The target is a serine/threonine protein kinase from Bacillaceae, possibly just one domain of the full protein. The site is a mostly helical surface, bordered by loops and a short stretch of strand, and the binder is a 116-residue nanobody (VHH).

Target sequence: MNAHVERAIKSLQLKYTIIGNGKNRIVFDLKNGYVLKVALNNWGMKSNKKEYKLFFNSPSHIQKHLCPVIESGYGWIIMKKMTQKIPSDKEYDKKISQLIKIFKENGIEPKDIKEKNLALSETGDFIVIDYGNFIVTGD

Starting nanobody: QLQLVESGGGLVQAGGSMRLSCAASGTISNLYVGWHRQAPGKQRELVAKIKGGRTFYDDSVKGRFTISRDNTKNTVYLQMNSLKVEDTAVYYCAALDDDGYDGLYWGQGTQVTVSS

The two are predicted to dock like this:
Amino acid sequence: MNAHVERAIKSLQLKYTIIGNGKNRIVFDLKNGYVLKVALNNWGMKSNKKEYKLFFNSPSHIQKHLCPVIESGYGWIIMKKMTQKIPSDKEYDKKISQLIKIFKENGIEPKDIKEKNLALSETGDFIVIDYGNFIVTGD
Amino acid sequence: QLQLVESGGGLVQAGGSMRLSCAASGTISNLYVGWHRQAPGKQRELVAKIKGGRTFYDDSVKGRFTISRDNTKNTVYLQMNSLKVEDTAVYYCAALDDDGYDGLYWGQGTQVTVSS
């Protein structure tokens, strides 16, 4: 990792709160309703690119289930901060199965569709928070 | 650096037609080129896209909108018929490569306003 990347990450840590720290990306709360995902390696770069391409190139009925992408650049992506938890009720498993079916019918193999990677939209739809590892048919 | 310039937007009555153009500064024949729109307070959405001979349309515009391309002019068109008030938005042209393109190229947008 080059020194410019390390200095940028350190500066952001002094300004913002880290809310995710994985092997491939660090996630910062920007404290304005958005998060910043910073790639630490090539796998993080691929995850950022996947989220950007999927969000903007998916049909609207798929896009509504994806955490909104706001902006991106080299090595980073800004997305909406999702705060509303999905209810843990009897319909949970049914709604998960329906969500997986919707993605698969549209050529998308979803990954990590579980409570921690889901949120509710303002309209009550399940939204996937992290979809950087989704597989698109023809990839 | 590829540049995209949209034109053709404006005010139109519901039921009317309008054609948008997206002129590119370079060759676009091997790229996905698409039209997206963003209505006030909403997220930017894919409307239609074209690569080679293949087209895609969002369900909200199927049968009303037609995307086409003239590679000799490096231009992509969006013919919009039977316009509705809910089609009111800023329309953006975008180009991307599906194989490892390091970003999207966006135009600056053109306003389409459909009055009732």
């Amino acid at each position: 990792m080059n020194a410019h990347v390390e200095r940028a990450i350190k500066s952001l840590q002094l300004k913002y709160t880290i809310i995710g720290n994985g092997k491939n990306r660090i996630v910062f709360d920007l404290k304005n309703g958005y998060v910043l995902k910073v790639a630490l390696n090539n796998w993080g770069m691929k995850s950022n690119k996947k989220e950007y391409k999927l969000f903007f190139n998916s049909p609207s009925h798929i896009q509504k289930h994806l955490c909104p992408v706001i902006e991106s650049g080299y090595g980073w992506i800004i997305m909406k901060k999702m705060t509303q938890k999905i209810p843990s009720d009897k319909e949970y498993d049914k709604k998960i199965s329906q969500l997986i079916k919707i993605f698969k019918e549209n050529g998308i193999e979803p990954k990590d569709i579980k409570e921690k990677n889901l949120a509710l939209s303002e309209t009550g739809d399940f939204i996937v928070i992290d979809y950087g590892n989704f597989i698109v048919t023809g990839d | 650096q590829l540049q995209l310039v949209e034109s053709g937007g404006g005010l139109v009555q519901a039921g009317g037609s309008m054609r948008l153009s997206c002129a590119a500064s370079g060759t676009i024949s091997n790229l996905y080129v698409g039209w997206h729109r963003q209505a006030p307070g909403k997220q930017r959405e894919l409307v239609a896209k074209i690569k080679g001979g293949r087209t895609f349309y969002d369900d909200s515009v199927k049968g009303r909108f037609t995307i086409s391309r003239d590679n000799t002019k490096n231009t992509v068109y969006l013919q919009m018929n039977s316009l509705k008030v809910e089609d009111t938005a800023v329309y953006y042209c975008a180009a991307l490569d599906d194989d490892g393109y390091d970003g999207l190229y966006w135009g600056q947008g053109t306003q389409v306003t459909v009055s009732s």

Every structure and binding effect here comes from computation, with nothing measured at the bench. Numbering runs sequentially along each chain, without an antibody scheme. Both chains have a K49 and an F56, so watch which is meant.

At the start, the nanobody's framework residues H36, R44 and W106 gather around target F56, joined by L104 from CDR3. The CDR3 backbone hydrogen-bonds to target K49 and K53, while CDR2 meets target P59 and S60. Each step changes the parent, meaning the best design so far.

## Step 1: D99N

With D99N in CDR3, computed binding goes up, and this becomes the parent. The aspartate only grazes target K53, and the neutral asparagine has no lasting contact. The gains are next door: binder D98 makes a backbone hydrogen bond to target K49, and binder Y101 settles against target G73 and Y74. The binder's Q43 hydrogen bond to target Q63 and its L46 contact with target N57 are lost. Removing the charge may let the loop sit more favorably.

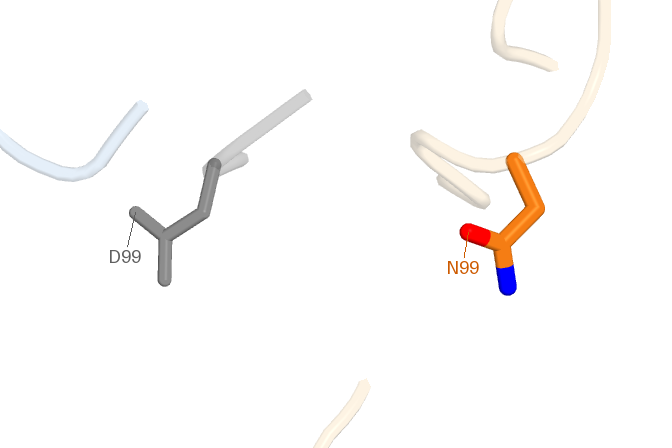
D99N, with the old binder overlaid on the new pose and no target residue near enough to draw; close-ups show old side chains in gray, new ones in orange and target residues in blue. Throughout, dashed lines are the polar contacts of just the one model drawn; the text counts only contacts that most of the models share.

## Step 2: Y101E

Y101E in CDR3 gives a poorer predicted binder. The ring's packing against target G73 and Y74 is exchanged for a backbone hydrogen bond to target K49. Binder D98 loses its own bond to that lysine, and binder D102 comes away from target Y52. An acid near a lysine sounds attractive, but it apparently cannot repay the lost packing.

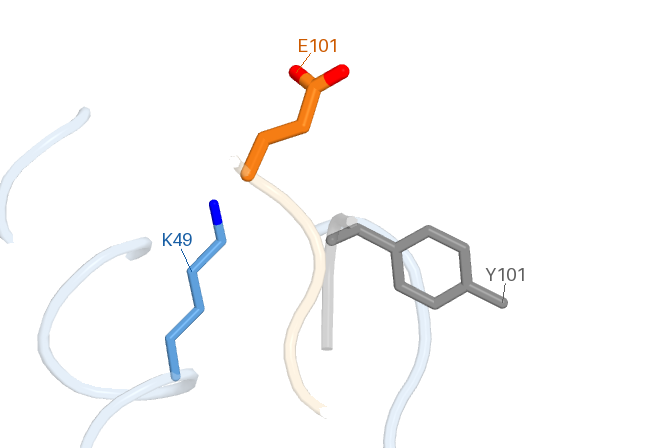
Y101E beside target K49, with the old binder overlaid on the new pose.

## Step 3: G103W

G103W in CDR3 is predicted to destabilize the complex severely. The glycine lies just within reach of target K49 and K53, and the tryptophan variant cannot be placed reliably. There may be no room for an indole, or the loop may need glycine's backbone freedom.

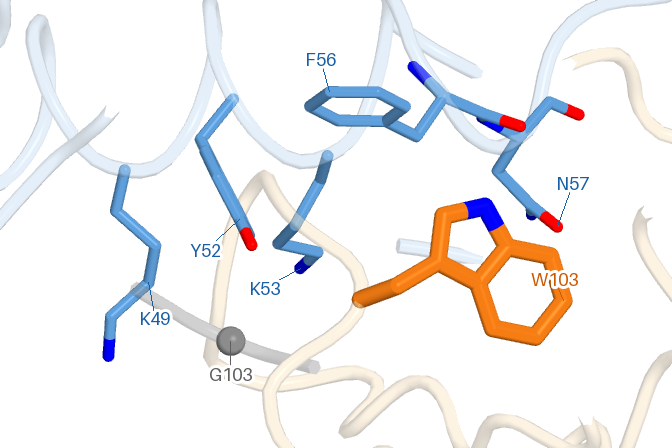
G103W overlaid on the parent's pose, with target K49, Y52, K53, F56 and N57.

## Step 4: Y101T

Computed binding goes down with Y101T. The short, branched threonine only brushes target K49, where tyrosine reaches G73 and Y74. Binder D98 and G100 also lose their backbone hydrogen bonds to target K49, and D98 its salt bridge to target K53, suggesting that the ring helps seat the whole loop.

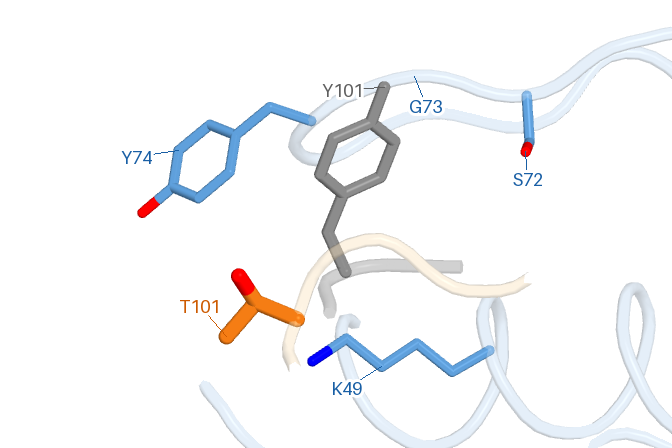
Y101T with target K49, S72, G73 and Y74.

## Step 5: D102A

D102A in CDR3 makes a much poorer predicted binder. The aspartate rests against target Y52, and trimming it to a methyl group leaves no dependable binding pose. The carboxylate may help organize the loop as well as supplying contact.

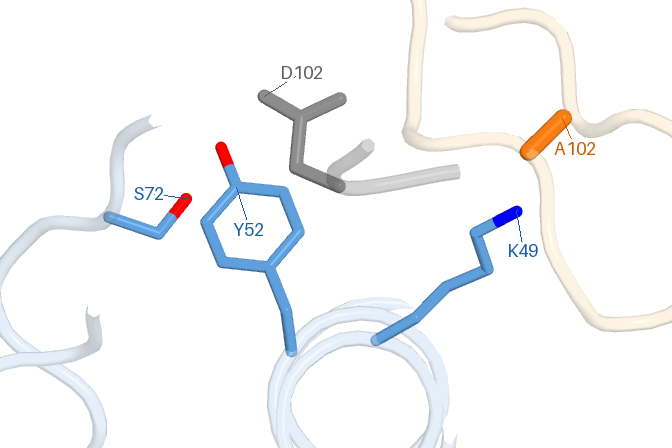
D102A overlaid on the parent's pose, with target K49, Y52 and S72.

## Step 6: G53S

G53S in CDR2 is predicted to stabilize the complex, so the parent is now G53S/D99N. Neither glycine nor serine holds a steady contact with the target, and the contacts do not explain the gain. One possibility is that serine makes the loop less flexible.

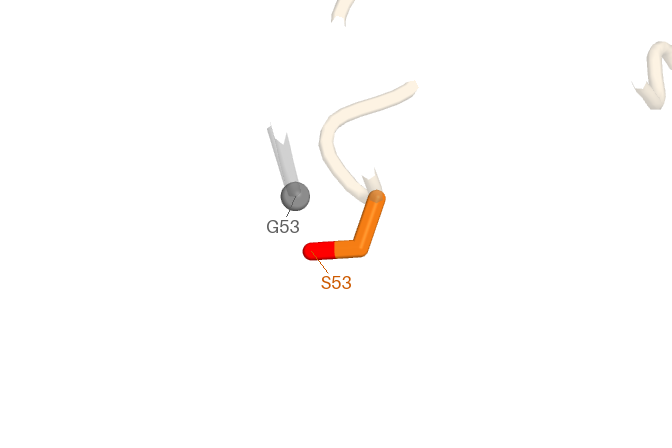
G53S, with no target residue near enough to draw.

## Step 7: K49R

Computed binding drops sharply with K49R in the nanobody's CDR2. The lysine makes only glancing contact with target N57, yet the arginine variant has no reliable pose. Both are positive, so the larger, flat guanidinium group is a likelier culprit than charge.

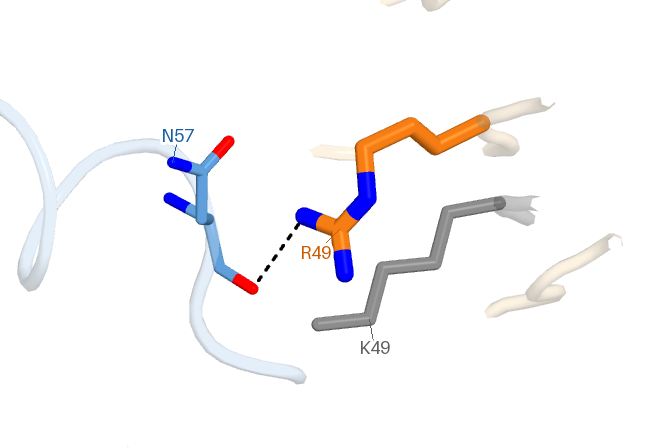
Binder K49R beside target N57.

## Step 8: K49F

K49F, at the same binder position, is also a far poorer predicted binder. A rigid, nonpolar ring replaces the flexible amine near target N57, and the pose again becomes uncertain. Taken with arginine, this suggests a spot that suits a slender side chain.

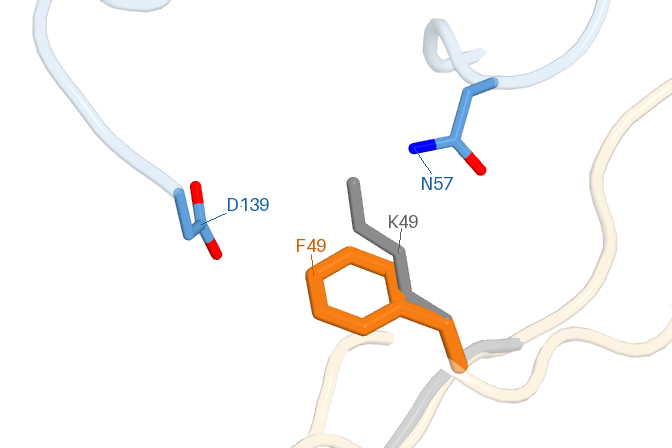
Binder K49F overlaid on the parent's pose, with target N57 and D139.

## Step 9: Y101M

Y101M is predicted to destabilize the complex substantially. Methionine lies against target K49 instead of G73 and Y74, and binder D102 loses its contact with target Y52. Hydrophobicity alone seems insufficient: a glycine leaves the target backbone exposed, and a flat ring can cover such a surface well.

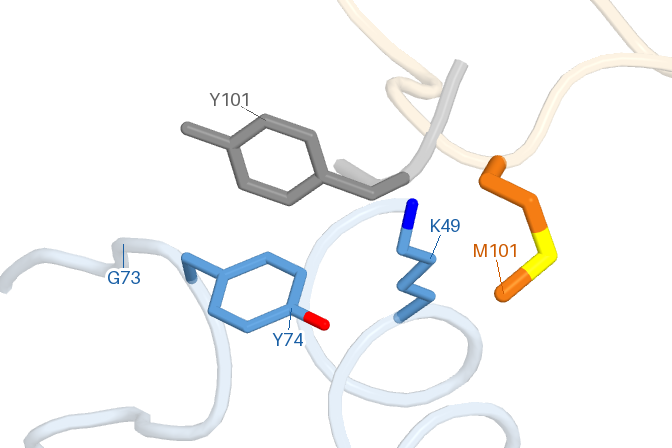
Y101M with target K49, G73 and Y74.

## Step 10: Y101D

With Y101D, computed binding goes down a long way. Aspartate contacts target K49 and makes a backbone hydrogen bond to it, but gives up G73 and Y74. Binder D98 and G100 both lose their bonds to that lysine, and D102 leaves target Y52. As with glutamate, the new interaction comes at the expense of several existing ones.

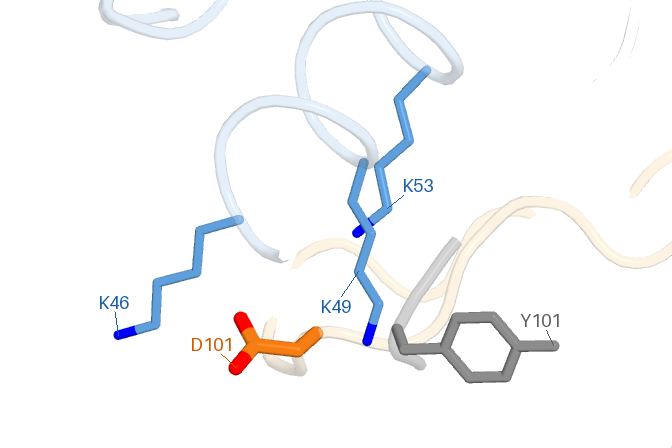
Y101D with target K46, K49 and K53, the old binder overlaid on the new pose.

## Step 11: L104W

L104W in CDR3 yields a much poorer predicted binder. Tryptophan keeps leucine's contacts with target Y52 and F56 and adds K53, while binder K49 gains a hydrogen bond to target N57. However, binder Y101 loses target Y74, and binder D102 loses target Y52. The bulky indole may win its extra contact by displacing the rest of the loop.

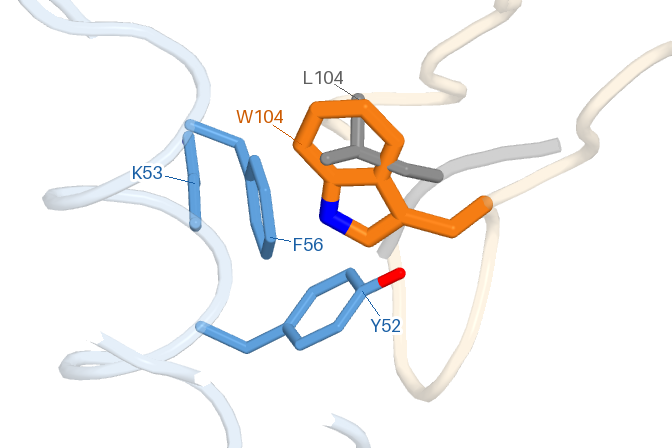
L104W with target Y52, K53 and F56.

## Step 12: Y101L

Y101L sends computed binding steeply down. Leucine merely skims target K49, with none of tyrosine's packing on G73 and Y74. Binder D98 loses its backbone bond to target K49, and D102 its contact with target Y52. A branched aliphatic group seems no substitute for the ring either.

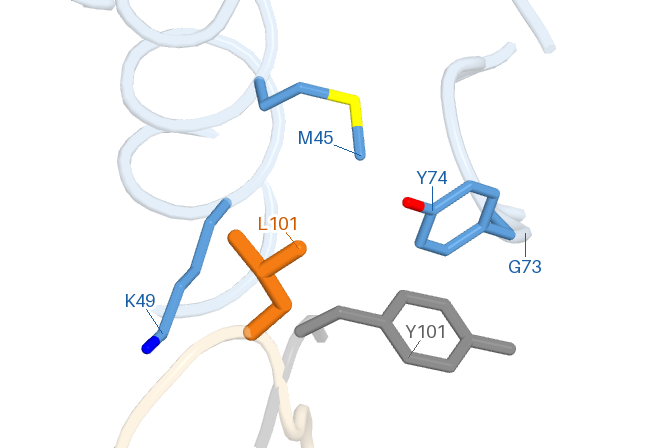
Y101L with target M45, K49, G73 and Y74.

## Step 13: D98E

D98E in CDR3 is predicted to destabilize the complex strongly. Aspartate provides a backbone hydrogen bond to target K49 and a salt bridge to K53, whereas glutamate hardly contacts K53. The bond from binder G100 to target K49 and the packing of D102 on target Y52 go too. The charge is unchanged, so the extra methylene probably spoils the geometry.

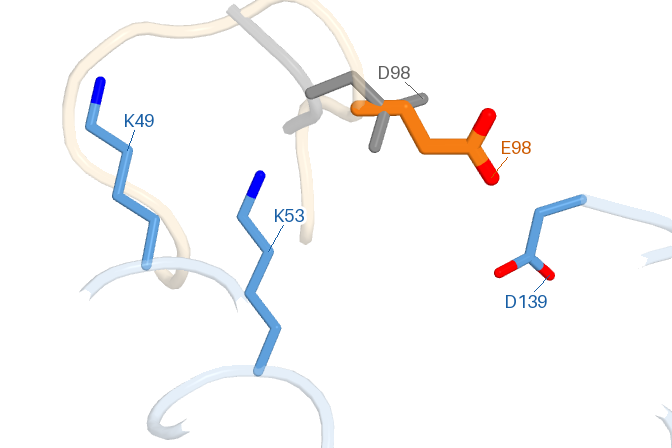
D98E with target K49, K53 and D139.

## Step 14: D98T

The D98T variant is a far poorer predicted binder. No trustworthy pose emerges in place of the one where aspartate engages target K49 and K53. Threonine is short but cannot form a salt bridge, so this position appears to need both aspartate's length and its charge.

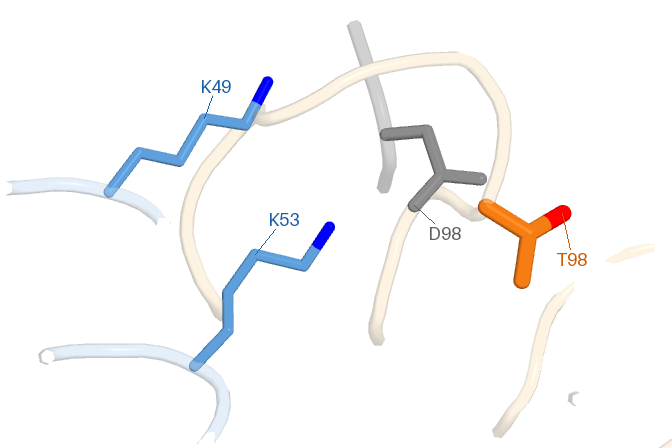
D98T overlaid on the parent's pose, with target K49 and K53.

## Step 15: D102I

Computed binding falls heavily with D102I. In this parent, the aspartate both rests on target Y52 and hydrogen-bonds to target S72, while the isoleucine variant cannot be placed with confidence. Like alanine, isoleucine has no side-chain hydrogen-bonding group, which points to a need for polarity here.

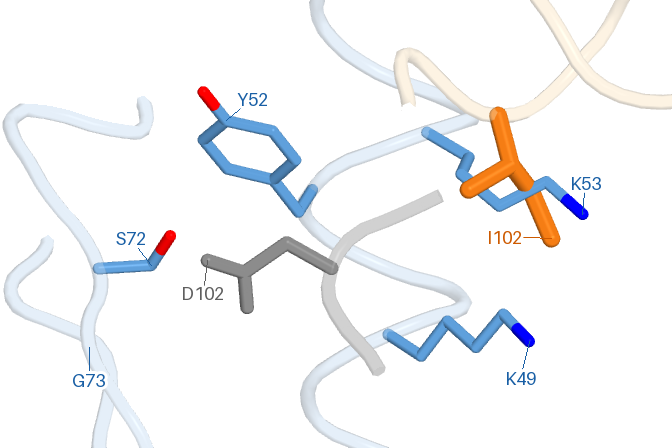
D102I overlaid on the parent's pose, with target K49, Y52, K53, S72 and G73.

## Step 16: L104F

L104F gives a better predicted binder and joins G53S/D99N in the parent. Phenylalanine keeps the contacts with target Y52 and F56 and extends to K53 and N57. Binder K49 gains a hydrogen bond to target N57, and framework Q43 now lies against target P68. Unlike tryptophan, the smaller ring costs binder Y101 and D102 no contacts, so it seems to fill the space without crowding the loop.

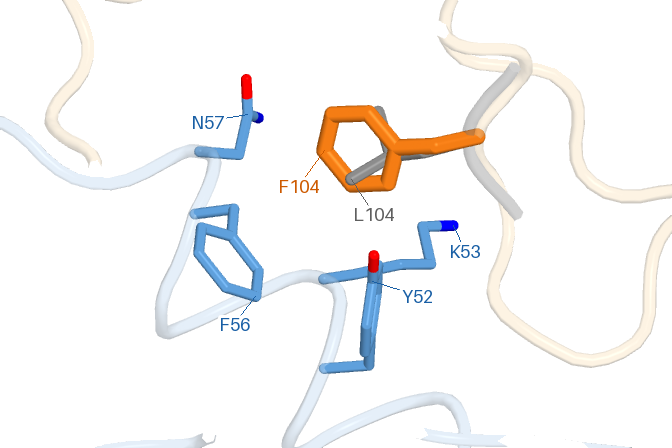
L104F with target Y52, K53, F56 and N57.

## Step 17: D102E

D102E is predicted to destabilize the complex, and the parent stays. Aspartate's packing on target Y52 gives way to marginal contact with Y52 and S72. Binder G100 loses its backbone bond to target K49, and Y101 slips off target G73. Keeping the carboxylate preserves a pose, unlike alanine or isoleucine, but the longer side chain seems to fit less well.

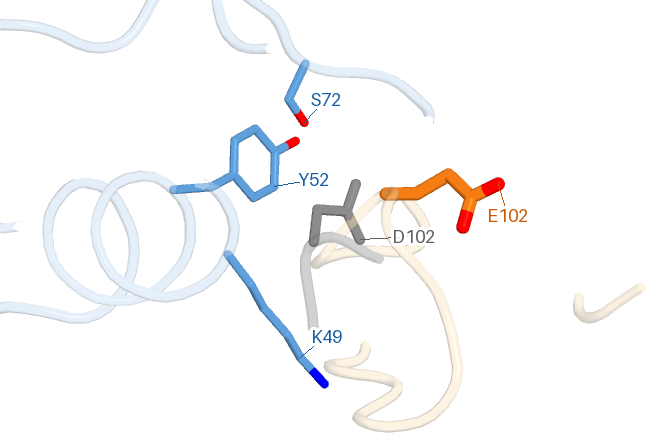
D102E with target K49, Y52 and S72.

## The final design and what the target wants

The best design is G53S/D99N/L104F, a far better predicted binder than the start, with a confidently modelled interface.

Final sequence: QLQLVESGGGLVQAGGSMRLSCAASGTISNLYVGWHRQAPGKQRELVAKIKGSRTFYDDSVKGRFTISRDNTKNTVYLQMNSLKVEDTAVYYCAALDDNGYDGFYWGQGTQVTVSS

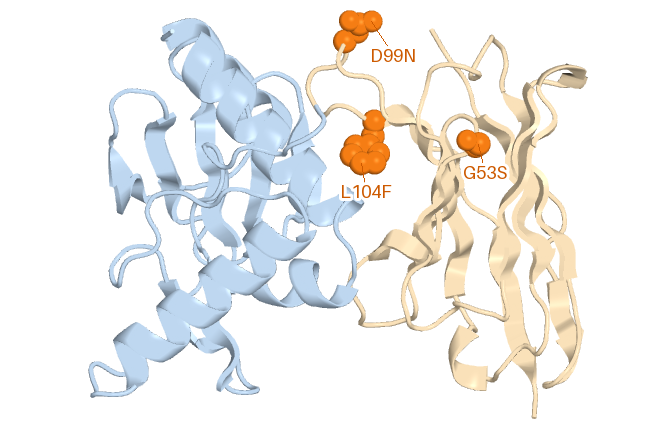
The final complex, with the target in pale blue, the binder in pale orange and the side chains of G53S, D99N and L104F as orange spheres.

The predictions favor a binder that covers target Y52 and F56 with aromatic side chains, here F104 and framework W106. Framework H36, Q43 and R44 add support, and CDR2 residues F56 and D58 hold target P59 and S60. In CDR3, the preferred residues are a short acid at 98 for target K53, tyrosine at 101 over target G73 and Y74, and aspartate at 102 against target Y52, with the backbone at 98 and 100 bonding to target K49. Binder K49, which bonds to target N57, and G103 are best kept, while binder N99 and S53 help without steady contact.

The changes to avoid are added bulk at binder 49 and 103, tryptophan at 104, nonaromatic residues at 101, and longer or uncharged replacements for the aspartates at 98 and 102. In these models, a larger side chain pays off only when the rest of CDR3 keeps its contacts.